Student: How does a nanobody grip a site that combines exposed strand backbone, which needs hydrogen-bond partners, with a greasy helix face bordered by charges? The target is the cyanobacterial photosystem II protein Psb28.

Target: MTSPSIQFFAGLFEEMSNVSLRREVRTGKLIVVLQFEQLKAISGFNSFTKQSLNSLLLIDEEGEIRVTPSGTKFIFGGDEGDELKRVDCKFVVDPGEGFDRIMRFLHRYADANGMEYAEN

Starting nanobody: QVQLVESGGGLVQPGGSLRLSCAASGFTFSENIMTWVRQAPGKGPEWIATIYFSGYTYYDDSTKGRFTISRDNAKNTLYLQMTSLKPEDTALYYCAKPLEIDLRLRRFGYDYRGPGTQVTVSS

Predicted starting complex, target first:
Amino acid sequence: MTSPSIQFFAGLFEEMSNVSLRREVRTGKLIVVLQFEQLKAISGFNSFTKQSLNSLLLIDEEGEIRVTPSGTKFIFGGDEGDELKRVDCKFVVDPGEGFDRIMRFLHRYADANGMEYAEN
Amino acid sequence: QVQLVESGGGLVQPGGSLRLSCAASGFTFSENIMTWVRQAPGKGPEWIATIYFSGYTYYDDSTKGRFTISRDNAKNTLYLQMTSLKPEDTALYYCAKPLEIDLRLRRFGYDYRGPGTQVTVSS
Repeated sequence: MTSPSIQFFAGLFEEMSNVSLRREVRTGKLIVVLQFEQLKAISGFNSFTKQSLNSLLLIDEEGEIRVTPSGTKFIFGGDEGDELKRVDCKFVVDPGEGFDRIMRFLHRYADANGMEYAEN
Repeated sequence: QVQLVESGGGLVQPGGSLRLSCAASGFTFSENIMTWVRQAPGKGPEWIATIYFSGYTYYDDSTKGRFTISRDNAKNTLYLQMTSLKPEDTALYYCAKPLEIDLRLRRFGYDYRGPGTQVTVSS
């Protein structure tokens, strides 16, 4: 049984901190935002080398899903505003079986990594 | 006009079964994720289960194995089959059309919900 994994680069396993999604009312499309507090793919980068986070693999027991992010946002903080706090990776999905497949992955990932829904 | 109307609640003994229905109108039912939520007196809303576009279902741990969410797109109806009911399941049960899902926020954001149907599990 393959543990769910998230990879921007093959063999480099990312640790997702949170995920959210919302439905764009006018288009009906689903917007998924993956959040990474410690993105390993960025550790060798700087903004001038521009290495693209333009392909993302989501892999679980059903196989792999290749996703093209529609946007990546770098969130900085710290006393001088130079500490990278989080990377947000956004992609858009049409309603249907493709989205259901992504949700199966996300729920499996959350279960395997102790990302439980908190009730209140 | 979006409308969600639940039915099938009532009084049932522990160990019993009930099937709840949610009749939907005013939107394209088959193109929407649907959710069951319950709320016991004095408590906040508790997510139960979600059914996605092509029949994928996901359940809260407390009801997994006892409750089954399903839908019939031809009848614009969402169902919750409940078995092995416990007094702790006593609550107002309502269906919802979520607009927003955040896995860490503990709640689904809903643009519409129904008025609910009461389920009371008591000897």

Tutor: It has to cover nonpolar surface while satisfying the polar groups it buries. All structures and outcomes here are computed predictions, not measurements. Numbering runs sequentially along each chain, without an antibody scheme. Each variant is made from and compared with the template, the best design so far.

Student: Is the R106Y variant worse at binding than the starting template?

Tutor: Yes, it is predicted to be far worse. Binder Arg106, in CDR3, only grazes target Ala118, yet with tyrosine the nanobody cannot be placed reliably. That slight contact doesn't explain so large a loss.

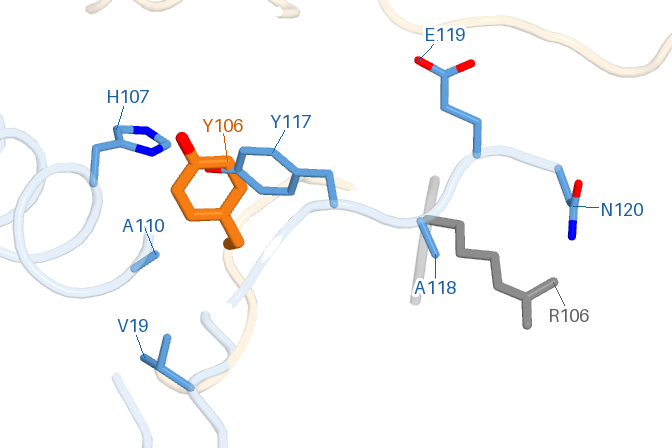
R106Y overlaid on the template's pose, with the old side chain gray, the new one orange, and target residues including Tyr117 and Ala118 blue. Here and below, any dashes link polar atoms that lie close in one sampled model; the text counts only contacts that most of the models share.

Student: Does Y52V impair binding?

Tutor: Yes, predicted binding is severely impaired. Binder Tyr52, in CDR2, rests against target Phe99 and Met103 and hydrogen-bonds to His107. Valine yields no dependable pose, plausibly because it lacks both the reach and the hydroxyl.

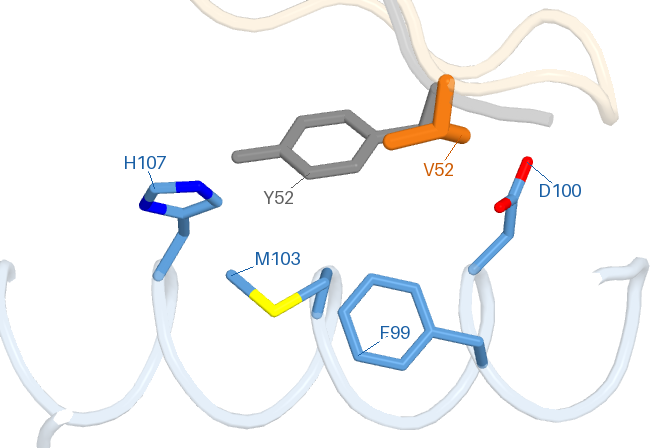
Y52V overlaid on the template's pose, with target Phe99, Met103 and His107.

Student: Does G55N strengthen the binder's hold?

Tutor: No, modelled binding stays roughly where it is. Glycine and asparagine at this CDR2 position both just brush target Asp100. Hydrogen bonds come and go elsewhere, and the template stays.

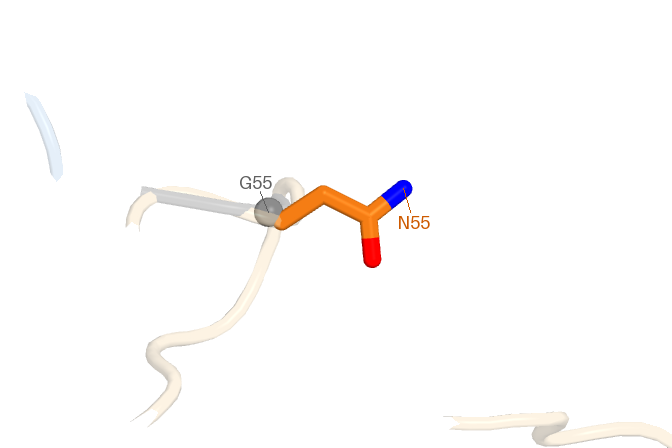
G55N, with no target residue near enough to draw.

Student: Is the Y52L variant worse than the template?

Tutor: Yes, far worse in the prediction, with no trustworthy pose. Leucine is larger than valine, but a greasy side chain apparently cannot replace tyrosine's ring and its bond to target His107.

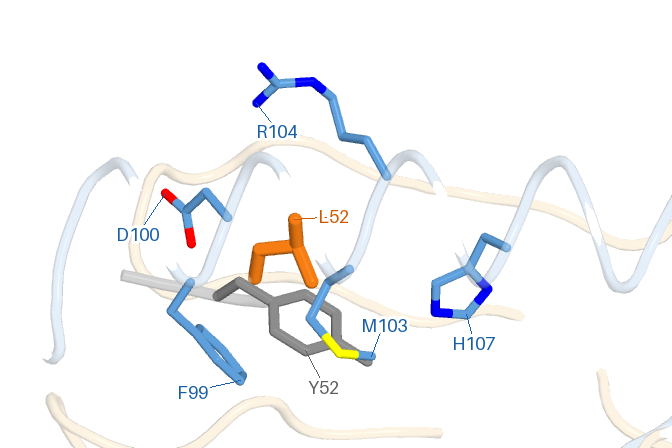
Y52L with target Phe99, Met103 and His107.

Student: Does L105R+R107Q impair binding?

Tutor: No, predicted binding is left intact. In CDR3, position 105 trades a glancing contact with target Ala118 for one with Tyr117, and position 107 loosens against target Asn120. Binder Arg106 gains a salt bridge to target Asp111, but with no net benefit, neither mutation is kept.

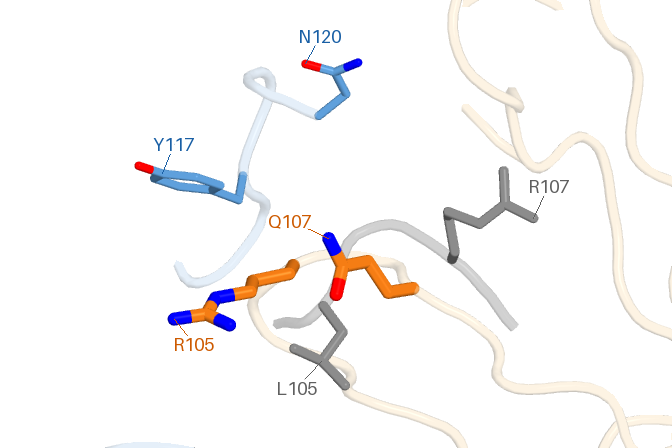
L105R+R107Q with target Tyr117 and Asn120.

Student: Does Y52F+I101V strengthen the hold?

Tutor: No, computed binding gets much weaker, and the pose is uncertain. Phenylalanine lacks the hydroxyl that bonds to target His107. Valine shortens binder Ile101, a CDR3 residue that lies against target Leu21 and pairs with its backbone. This variant cannot separate the two effects.

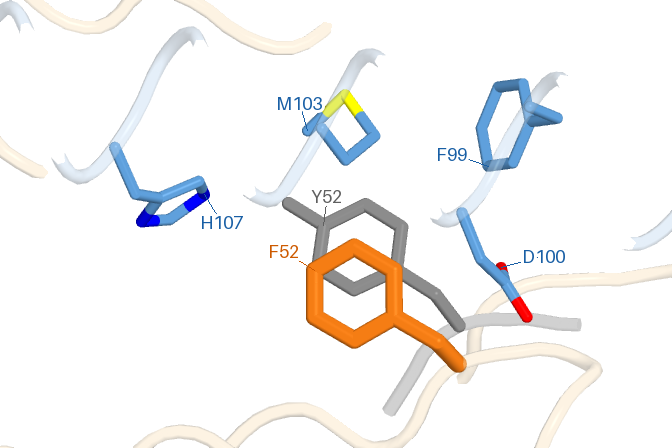
Y52F with target Phe99, Met103 and His107.

Student: Is the F53L variant worse at binding?

Tutor: Yes, it is expected to be far worse. Binder Phe53, in CDR2, nestles among target Leu30, Pro95, Gly96 and Phe99, while its backbone bonds to Asp100. Leucine gives no reliable placement, suggesting that this patch suits a broad, flat ring.

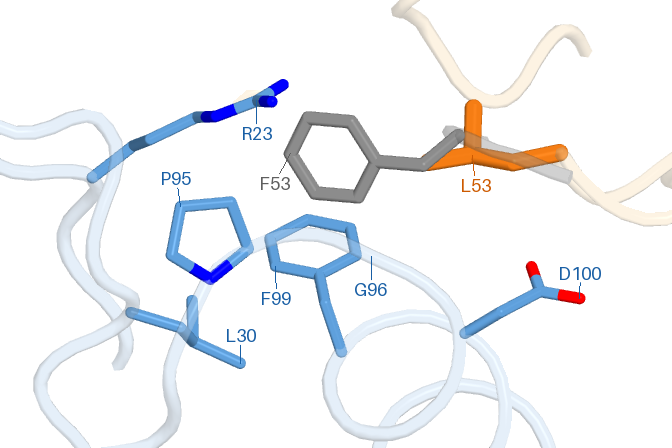
F53L with target Leu30, Pro95, Gly96 and Phe99.

Student: Does I101S+R106H impair binding?

Tutor: Yes, heavily in the model, which leaves the complex unresolved. Serine puts a small polar group where isoleucine covers target Leu21, and histidine replaces the arginine near target Ala118. Either could be responsible, especially as R106Y also fares badly.

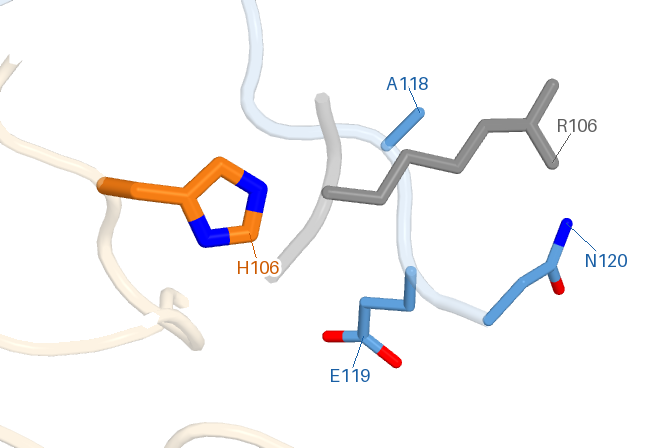
R106H overlaid on the template's pose, with target Ala118, Glu119 and Asn120.

Student: Does G109T strengthen the hold?

Tutor: Yes, predicted binding is much stronger, and this variant becomes the template. Neither residue at this CDR3 position contacts the target steadily. Elsewhere, binder Asp102 gains a hydrogen bond to target Asn18, and binder Leu103 settles against target Leu21. Target Arg23 loses its bonds to binder Glu31 and Asn32 and has the like-charged binder Lys97 nearby. Threonine is less flexible than glycine, so it may steady the loop along the target strand.

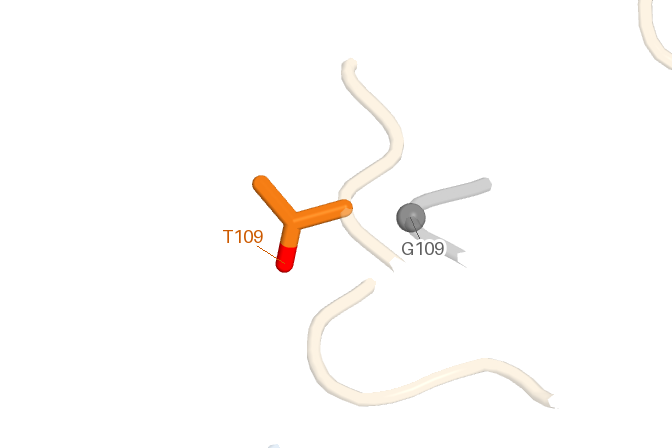
G109T, with no target residue near enough to draw.

Student: Is the P98D+R106Y variant worse than this new template?

Tutor: Yes, it is computed to be far worse, with no dependable pose. In the template's CDR3, the Pro98 backbone bonds to target Arg23, and Arg106 leans on target Tyr117. R106Y alone harms the starting design and may suffice here, so the aspartate's effect is unknown.

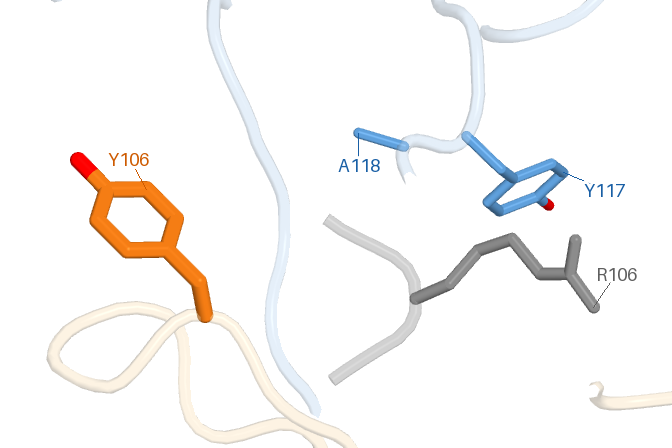
R106Y overlaid on the template's pose, with target Tyr117 and Ala118.

Student: Does F108Y impair binding?

Tutor: Yes, predicted binding is impaired. Binder Phe108, in CDR3, skims target Asn120, whereas tyrosine finds no steady partner. So small a change hardly explains the decline.

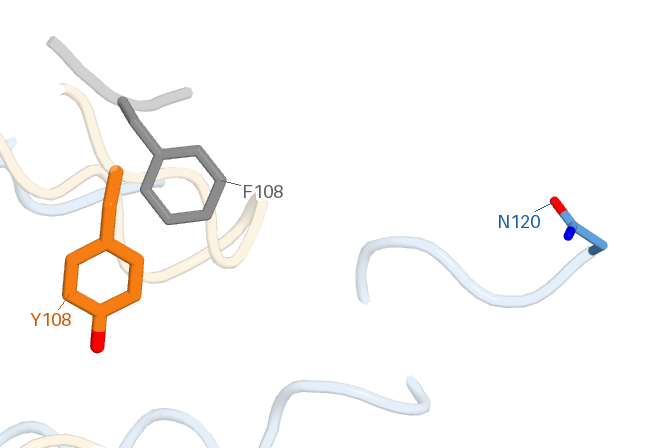
F108Y with target Asn120.

Student: Does Y52F alone strengthen the hold?

Tutor: No, modelled binding gets much weaker, and no reliable pose emerges. The ring that covers target Phe99 and Met103 remains, and only the hydroxyl goes. Valine and leucine lack it too, so its hydrogen bond to target His107 probably matters greatly.

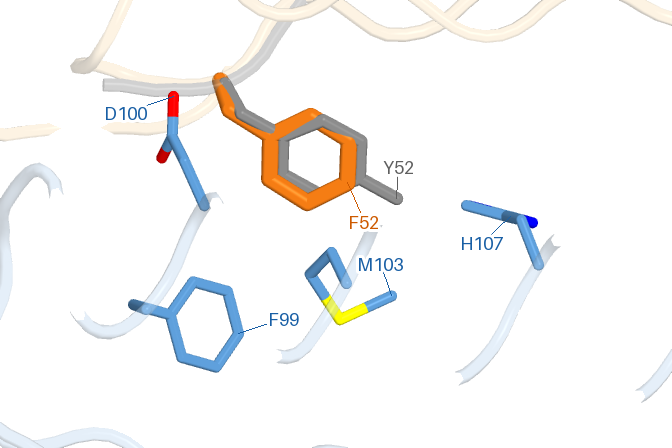
Y52F overlaid on the template's pose, with target Phe99, Met103 and His107.

Student: Is the S54H variant worse at binding?

Tutor: Yes, far worse by prediction. Binder Ser54, in CDR2, sits against target Glu97, and its backbone bonds to target Asp100. With histidine the placement is uncertain, perhaps because the ring crowds this close approach.

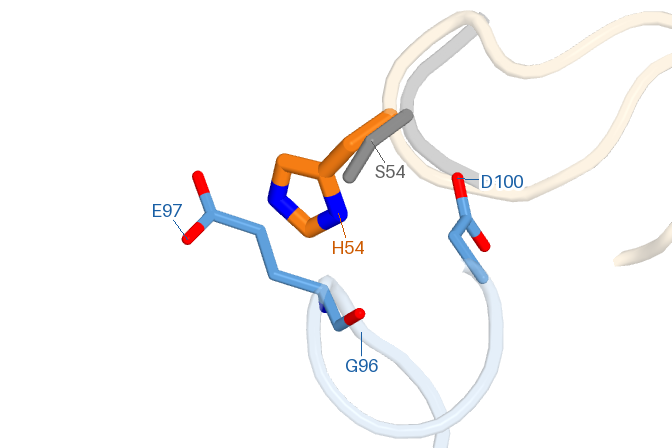
S54H with target Gly96, Glu97 and Asp100.

Student: Does D102Y impair binding?

Tutor: Yes, computed binding drops sharply. In CDR3, tyrosine lies against target Ser20 but gives up aspartate's hydrogen bond to target Asn18. Target Arg23 loses its backbone pairing with binder Leu99 and its salt bridge with the binder's Asp111, and binder Leu103 leaves target Leu21. The bulky ring may disturb how the loop follows the strand.

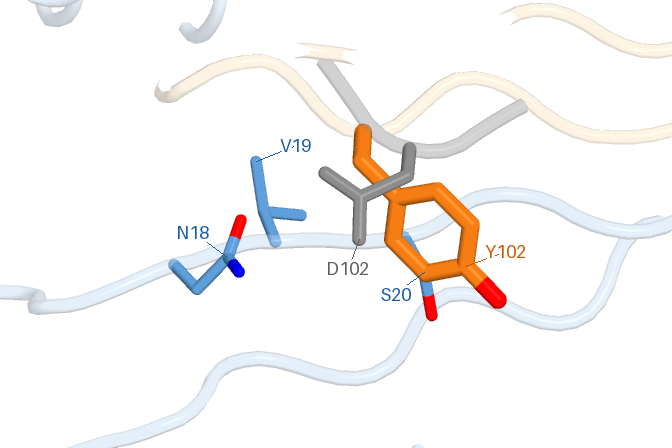
D102Y with target Asn18, Val19 and Ser20.

Student: Does P98V strengthen the hold?

Tutor: No, predicted binding is about the same, so the template stays. Valine loses proline's backbone bond to target Arg23, and the salt bridge from the binder's Asp111 goes too. Binder Glu31 gains a backbone bond to that arginine and binder Ser54 meets target Asp100, which may compensate.

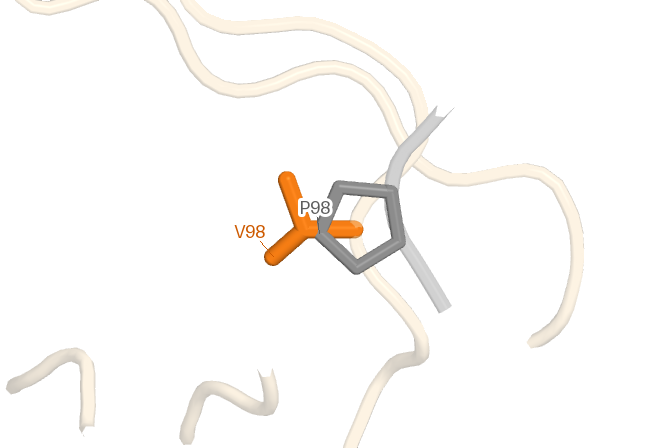
P98V, with no target residue near enough to draw.

Student: Is the I33V variant worse than the template?

Tutor: Yes, it is predicted to be worse. Binder Ile33, in CDR1, presses against target Phe99, while valine, one carbon shorter, scarcely reaches it. Poorer coverage of that nonpolar ring is the likely cost.

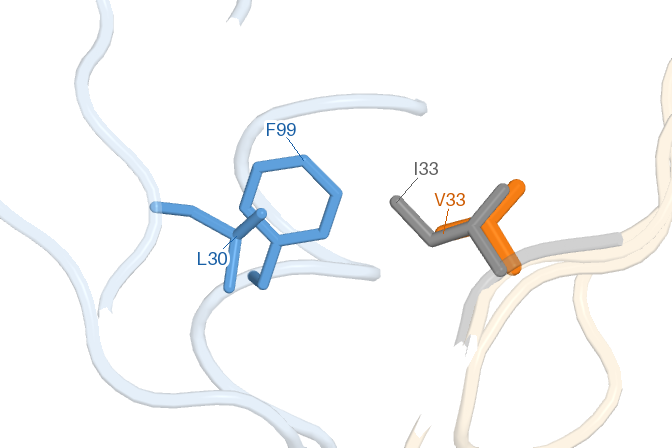
I33V with target Leu30 and Phe99.

Student: Does T57A+P98V impair binding?

Tutor: No, it improves predicted binding, and both mutations are carried forward. Position 57, in CDR2, has no steady target contact before or after, and position 98 again loses its bond to target Arg23. Binder Arg104 gains a salt bridge to target Glu37. At target Arg23, binder Glu31 gains a backbone bond and Lys97 withdraws its like charge, though Leu99 loses its pairing. Binder Leu103 also leaves target Leu21. Since P98V alone is neutral, T57A seems to contribute indirectly, by itself or together with valine.

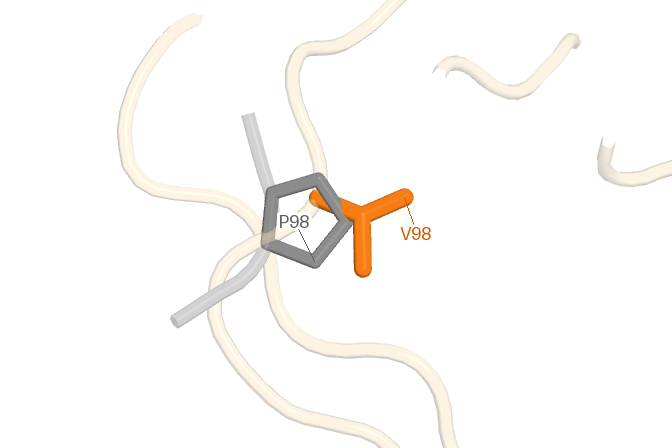
P98V, with no target residue near enough to draw.

Student: Does F108Y strengthen the hold of this template?

Tutor: Yes, it strengthens modelled binding and is kept. Here binder Phe108 has no steady partner, and tyrosine just reaches target His107. Binder Leu99 recovers its backbone pairing with target Arg23, and binder Asn32 settles against that arginine. In exchange, binder Lys97 brings its like charge back, Glu31 loses its backbone bond, and Ile33 comes away from target Phe99. The same mutation hurts before T57A+P98V, so its effect seems to depend on the surrounding loops; the faint new contact alone doesn't explain it.

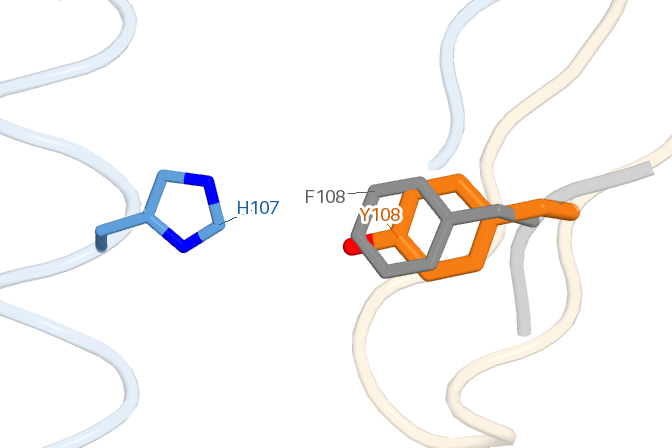
F108Y with target His107.

Student: Which design is best overall?

Tutor: The one carrying T57A+P98V+F108Y+G109T. It is predicted to bind far better than the start, with a confidently modelled interface.

Final nanobody: QVQLVESGGGLVQPGGSLRLSCAASGFTFSENIMTWVRQAPGKGPEWIATIYFSGYAYYDDSTKGRFTISRDNAKNTLYLQMTSLKPEDTALYYCAKVLEIDLRLRRYTYDYRGPGTQVTVSS

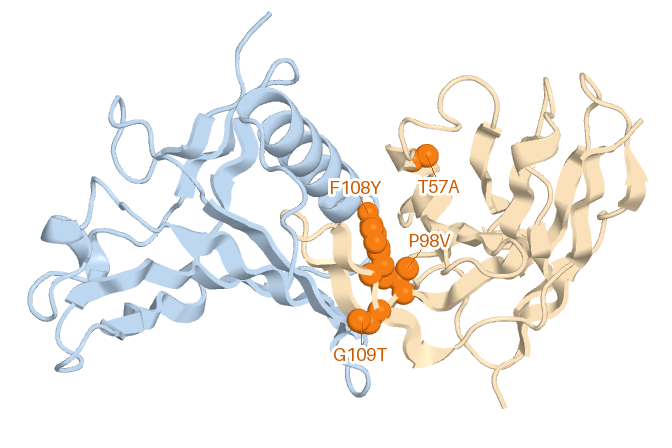
The whole final complex, with the target pale blue, the binder pale orange, and side chains that differ from the start as orange spheres.

Student: What does this target want from a binder?

Tutor: The predictions favor two grips. On the helix face, CDR2 supplies aromatic rings: Tyr52 covers target Phe99 and Met103 and offers its hydroxyl to His107, while Phe53 fills the patch around target Leu30 and Pro95. Beside them, a small Ser54 fits against target Glu97, and the loop's backbone bonds to target Asp100. Binder Tyr56 and Tyr58 extend this surface, though no variant tests them.

Along the strand, CDR3 pairs the backbones of Leu99, Ile101 and Leu103 with target Arg23, Leu21 and Val19, with nonpolar side chains at 101 and 103. Charged binder residues line the edge: Asp102 bonds to target Asn18, Arg104 bridges to target Glu37, and Arg106 rests on target Tyr117.

The predictions argue against removing the hydroxyl at binder position 52 or the ring at 53, shortening Ile33, and placing rings at 54, 102 or 106. They favor keeping both grips and varying loop positions with little direct contact, judging each mutation in the template that will carry it.